# A minibinder against a helix of a Pseudomonas DUF4398 protein

An isoleucine stands out near one end of a helical binding site on the target, a DUF4398 domain-containing protein from an unclassified Pseudomonas. Leucine and arginine side chains of a 63-residue helical minibinder gather around it. All structures and effects on binding described here are computational predictions, not measured in any experiment.

Target sequence: MINSSRTLLLTLAIGGSLALAGCAGNPPTEQLASANAVIKSAEAAGGPEYAPADMKAAQDKMTQAQLLMQGQEYEQARRLIEQAEADARVAERRALAGKAQRGLHDAQQGVQQIREEGSRTPIIVQ

Starting binder: SPEVEDKLITLTLITLIDIIALKAKMRKRGGGTERERRRLRRLKRAHAILLTSLNEELAVDAA

Structure prediction before any mutation:
């Protein structure tokens, strides 16, 4: 049994695996930046108040993606980052819609009060 | 939603008409009473809320 042959074959197998890992993809830097921007936009729109579950899901997926990136599992990390961005977009839309509906309700009450007060013009006594 | 948008547009226009009518009434008198000035401020505030809410509703599809 030739120990040099076994050592050479193991070295080539390791080298081959490194080449395949190098073809597996790049770190998902662009997707990470995009997802963070949407999460910040959803926070500014009121996502924690109007869509707390979607905000939590987005944040949890970003945390999981960070762990995958540390293990160099970039394709799985990218997929989670894209899902986190989708959750954040839902949160942003729900926050905008919720605020619009609240504003409509508040304005309806305010305008109704203003109009009712105007119709109660005091009677002028001589 | 189209229903919320329609309500926002309608109430915004109604409130604007009320503002314009009140301003015209106050101008015809050479100025307004304090009650009329308070009423005008409240209508303007309601109109501003409606414009903000309309912008938020229009932004839903862009998100």
């Amino acid at each position: 049994m030739i120990n040099s042959s076994r050592t050479l074959l193991l070295t080539l197998a390791i080298g081959g695996s490194l080449a395949l890992a190098g073809c597996a993809g790049n770190p998902p830097t662009e997707q990470l930046a995009s997802a963070n921007a949407v999460i910040k936009s959803a926070e500014a729109a009121g996502g924690p108040e109007y869509a707390p579950a979607d905000m939590k899901a987005a944040q949890d997926k970003m945390t999981q993606a960070q762990l995958l990136m540390q293990g160099q599992e970039y394709e799985q990390a990218r997929r989670l980052i894209e899902q986190a961005e989708a959750d954040a977009r839902v949160a942003e839309r729900r926050a905008l819609a919720g605020k619009a509906q609240r504003g409509l309700h508040d304005a309806q009450q305010g305008v109704q009060q203003i109009r009712e007060e105007g119709s109660r013009t005091p009677i002028i006594v001589q | 939603s189209p229903e919320v948008e329609d309500k926002l547009i309608t109430l915004t226009l109604i409130t604007l008409i009320d503002i314009i009518a009140l301003k015209a009434k106050m101008r015809k008198r050479g100025g307004g009473t304090e009650r009329e000035r308070r009423r005008l401020r409240r209508l303007k505030r309601a109109h501003a809320i409606l414009l903000t809410s309309l912008n938020e509703e229009l932004a839903v599809d862009a998100a």

That isoleucine is target I114. The binder's second helix runs from there past target A107, G103 and A100 to L96 and R93, while its first helix meets target L104, A107 and Q108. Each variant is made from the best design so far and compared with it.

## R42->N

Binder R42, in the second helix, lies against target I114 and forms a salt bridge with target E117. With asparagine in its place, the design is far less likely to bind, by the model. No reliable pose emerges. Short, neutral asparagine probably cannot replace either the arginine's charge or its long aliphatic stem.

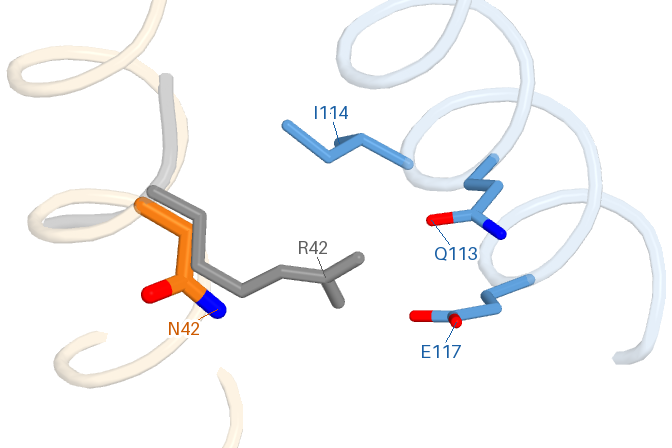
R42->N laid onto the earlier design's pose, with the old side chain gray, the new one orange and target Q113, I114 and E117 blue. These views use one predicted model apiece and draw its polar contacts as dashes; a bond that most other predictions lack is treated as absent in the text.

## E56->L

Farther along that helix, binder E56 touches target L96, K99 and A100, forming a salt bridge with K99 and a hydrogen bond to the A100 backbone. The model rates the leucine variant less likely to bind. L56 retains only packing against K99, and binder A63 leaves target E92. Leucine seems to give up polar interactions without covering more surface in return.

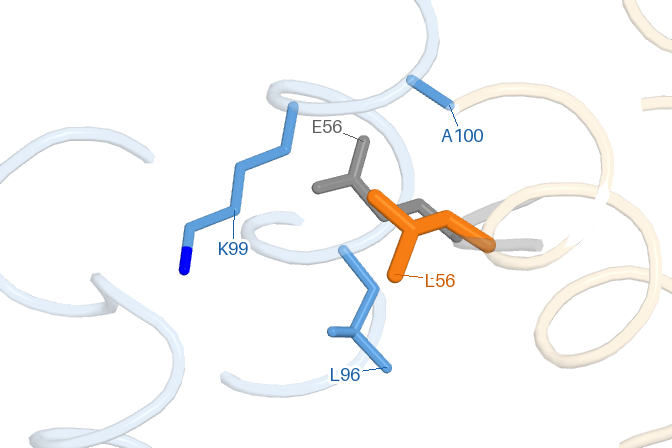
E56->L beside target L96, K99 and A100.

## L43->I

Binder L43 rests on target I114 from the second helix. Exchanging it for its isomer makes binding far less likely in the model, which cannot place the binder with confidence. Isoleucine branches closer to the backbone, and that shape may fit poorly here despite its similar hydrophobicity.

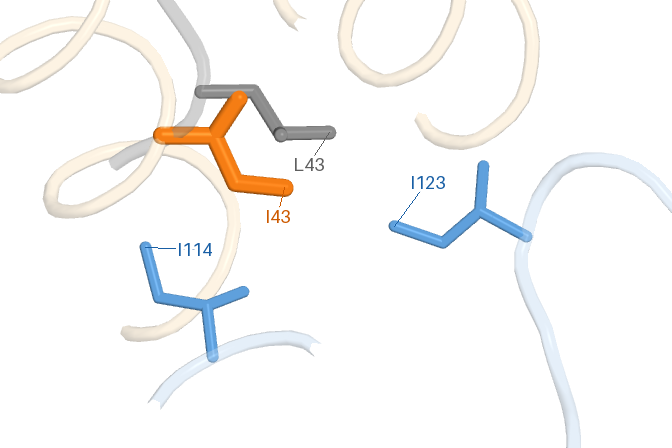
L43->I with target I114 and I123.

## A46->I

Binder A46, midway along the second helix, only grazes target A107 and V111. By the model, the isoleucine variant is far more likely to bind, and it becomes the best design so far. I46 packs against target A107, G110 and V111, although binder R39 loses its hydrogen bond to the backbone of target I114. Glycine has no side chain and leaves a hollow on a helix, so the larger residue plausibly fills space over G110 that alanine left empty.

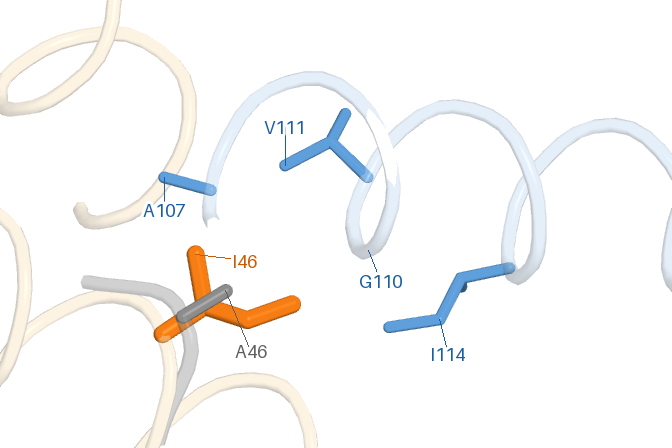
A46->I facing target A107, G110, V111 and I114.

## V4->K

Near the start of the first helix, binder V4 contacts target Q101. Lysine leaves the design much less likely to bind, according to the model. There is no dependable pose to inspect, but a long, charged side chain may be hard to accommodate where compact valine sat.

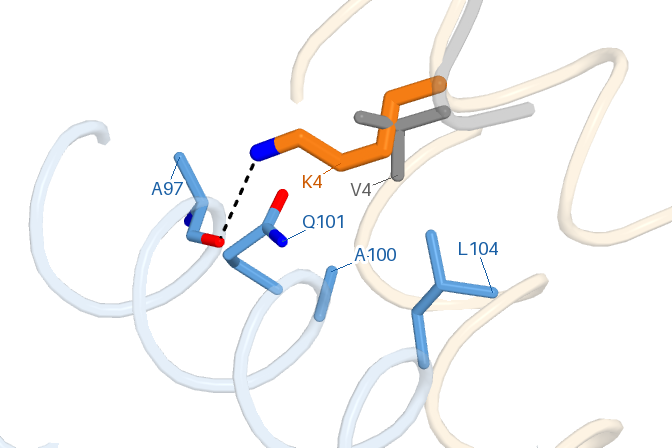
V4->K near target A97, A100, Q101 and L104.

## L22->A/E57->A/V60->A

Binder L22, in the first helix, has no lasting contact with the target. In the second helix, E57 brushes target A97 and A100, and V60 lies on target R93, L96 and A97. The variant is predicted to be more likely to bind, and all three alanines are carried forward.

Binder A22 stays clear of the target, A57 skims A100, and A60 keeps L96 and A97. Binder E56 loses its hydrogen bond to target A100, and binder A63 its contact with target E92. These contacts do not explain the gain. Alanine's preference for helices may contribute, but no single mutation can be credited.

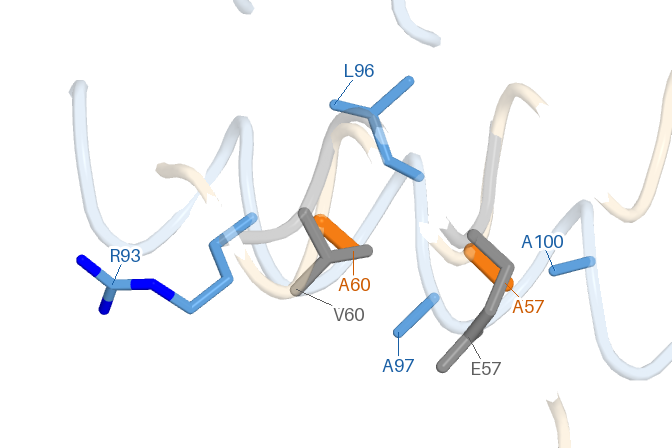
V60->A and E57->A with target R93, L96, A97 and A100.

## E56->P

In the best design so far, binder E56 lies against target K99 and A100. Modeled binding becomes far less likely with proline. P56 touches target L96 and K99, and binder V4 gains target A100, but binder S53 comes away from target A100 and G103. Proline lacks the backbone hydrogen that a helix uses for bonding, so it may distort this stretch.

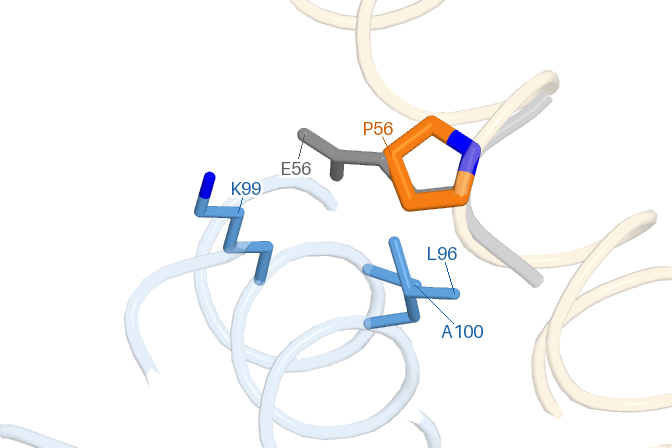
E56->P beside target L96, K99 and A100.

## R42->M/E56->M/A60->F

Along the second helix, binder R42 engages target I114 and E117, E56 meets target K99 and A100, and A60 meets target L96 and A97. Together the mutations yield a design far less likely to bind, by the model. M42 keeps I114 but loses the salt bridge, M56 touches only K99, and F60 trades L96 for R93. Losing the charge at position 42 would fit the R42->N result, although the other mutations may share responsibility.

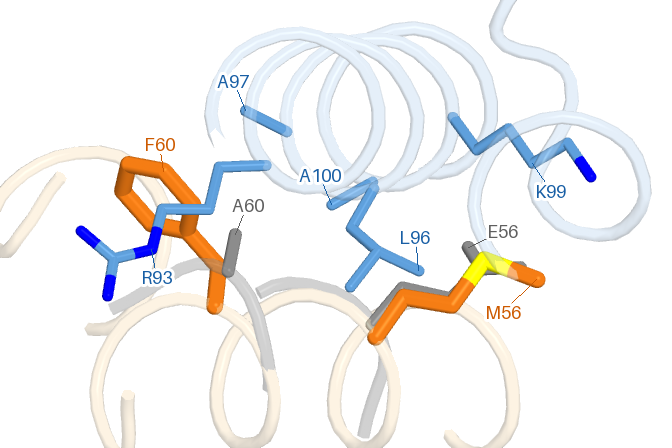
E56->M and A60->F with target R93, L96, A97, K99 and A100.

## L43->A

This mutation shortens binder L43, which lies on target I114, to a methyl side chain. The model finds the result less likely to bind. A43 hardly reaches I114, while binder I46 gains contact with that residue and binder R39 recovers its hydrogen bond to the I114 backbone. These adjustments apparently fall short. Taken with L43->I, the result suggests that both the size and the shape of leucine matter.

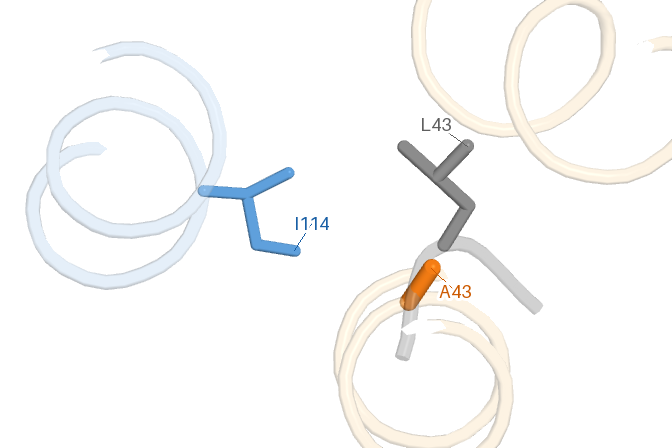
L43->A opposite target I114.

## L11->N/E56->D/A59->V

Binder L11, in the first helix, covers target A107 and Q108. In the second, E56 contacts target K99 and A100, and A59 just reaches target L96. The variant is about as likely to bind as before, by the model, and is not kept. N11 makes only glancing contact with target L104, Q108 and V125, while D56 and V59 both settle on L96. Losses and gains may cancel, or each mutation may matter little.

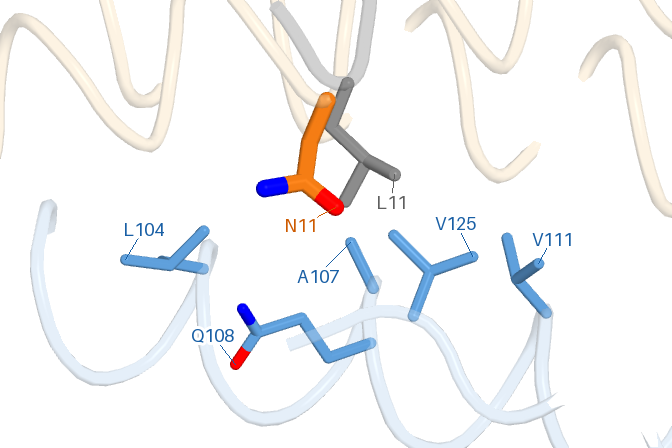
L11->N among target L104, A107, Q108, V111 and V125.

## I49->N

Binder I49 sits against target G103 from the second helix. Asparagine leaves the predicted likelihood of binding essentially unchanged, and isoleucine stays. N49 has no persistent target contact, and binder S53 loses target A100. The packing at position 49 therefore appears to contribute little.

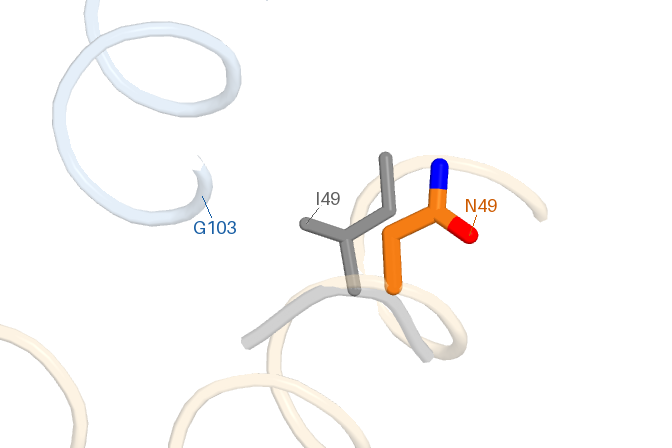
I49->N near target G103.

## E56->I/A57->E/A60->I

Binder E56 touches target K99 and A100, A57 grazes target A100, and A60 rests on target L96 and A97. In the model, this combination is less likely to bind. I56 lies on L96 and A100, and E57 still only grazes A100. I60 keeps the alanine's partners and adds a backbone hydrogen bond to target R93, while binder S53 loses target G103. Added bulk near the helix end could disturb its seating, though the mutations' effects cannot be separated.

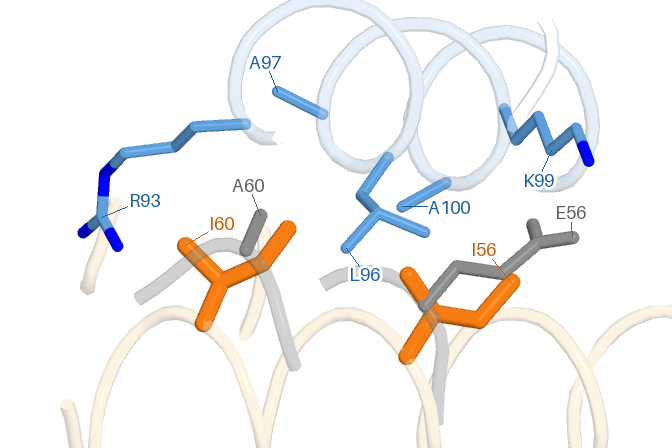
A60->I and E56->I with target R93, L96, A97, K99 and A100.

## R35->E

Binder R35, early in the second helix, bonds to the backbone of target E117 in the starting design but has no stable target contact in the best design so far. Reversing its charge makes binding neither more nor less likely, by the model, and the mutation is set aside. E35 also stays free of the target, which probably explains the indifference.

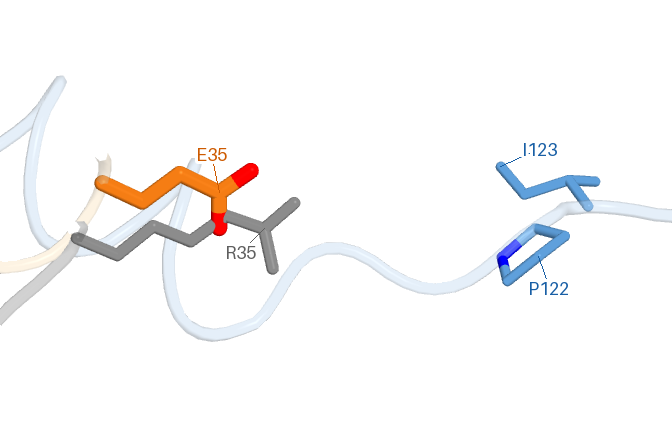
R35->E with target P122 and I123.

## L8->Y/I46->F/A63->N

Binder L8, in the first helix, contacts target L104. I46 sits over target A107, G110 and V111, and the terminal A63 touches target R93. The model judges this variant far less likely to bind and gives it no trustworthy pose. A rigid phenyl ring may be too large for the hollow at G110, but the mutations at positions 8 and 63 could also be responsible.

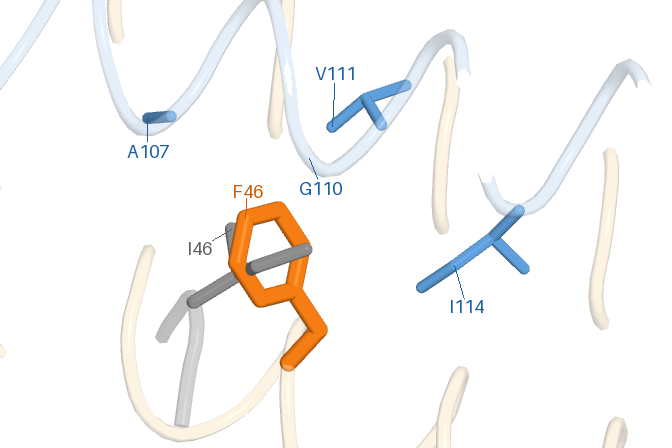
I46->F facing target A107, G110, V111 and I114.

## K7->L

From the first helix, binder K7 leans on target L104. The leucine variant is computed to be about equally likely to bind, so lysine remains. L7 touches the same residue, suggesting that either aliphatic chain serves and that the charge adds little.

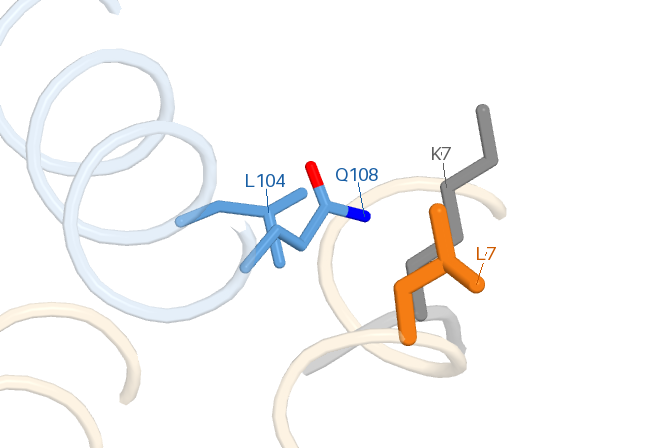
K7->L beside target L104 and Q108.

## E56->F

Binder E56, lying against target K99 and A100, is here exchanged for an aromatic residue. The variant is more likely to bind, by the model, and becomes the best design so far. F56 spans target L96, K99 and A100, while binder A59 gains packing on target L96 and binder A63 regains target E92.

The broad ring plausibly covers the small A100 while reaching the flanking leucine and the lysine's stem. Hydrophobicity alone seems insufficient, since leucine at this position lowered predicted binding, albeit in an earlier design.

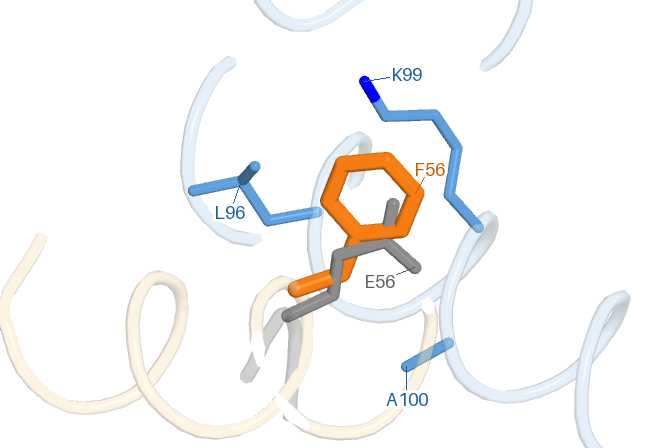
E56->F beside target L96, K99 and A100.

## L50->K

Binder L50 lies on target A107, a helical turn from binder I46. With lysine there, binding is far less likely in the model, and the pose is too uncertain to read. A reasonable inference is that a charge is costly to bury against this nonpolar middle of the site.

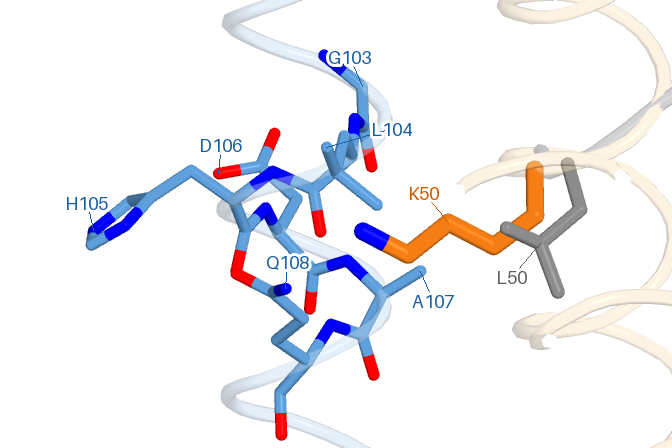
L50->K laid onto the earlier design's pose, with target G103, L104, H105, D106, A107 and Q108.

## The resulting design

The best design overall carries L22->A/A46->I/E56->F/E57->A/V60->A. By the model, it is far more likely to bind than the starting design, and its interface is predicted with confidence.

Final binder: SPEVEDKLITLTLITLIDIIAAKAKMRKRGGGTERERRRLRRLKRIHAILLTSLNFALAADAA

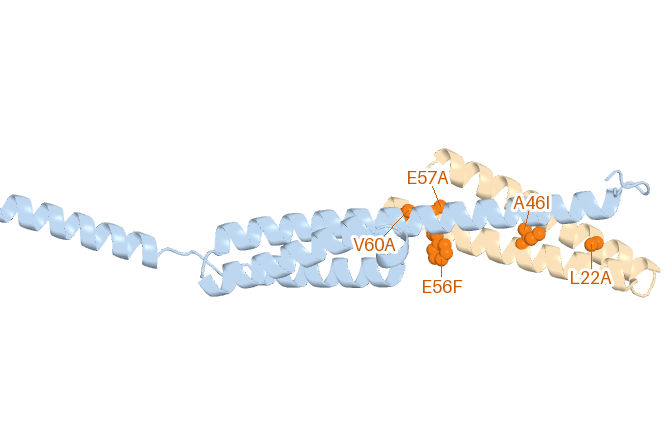
The whole final complex, with the target pale blue, the binder pale orange and side chains that differ from the start as orange spheres.

## What this target wants from a binder

The predictions favor nonpolar side chains matched in shape to a helix face rich in alanine and glycine. The binder's second helix carries most of the interface. Isoleucine suits position 46, over target A107, G110 and V111, and leucine suits positions 43 and 50, against target I114 and A107. Phenylalanine is favored at 56, across target L96, K99 and A100. Arginine at 42 offers both packing on target I114 and a charge to pair with target E117.

On the binder's first helix, the predictions favor keeping valine at 4, with L8 and L11 lining target L104, A107 and Q108. Alanines at binder positions 22, 57 and 60 are supported only as a group, while positions 7, 35 and 49 tolerate the mutations tried. The model disfavors lysine at 4 or 50, proline or leucine at 56, asparagine at 42, and alanine or isoleucine at 43. Large residues at 60 and aromatic ones at 8 or 46 also call for caution, though they appear only in combination with other mutations.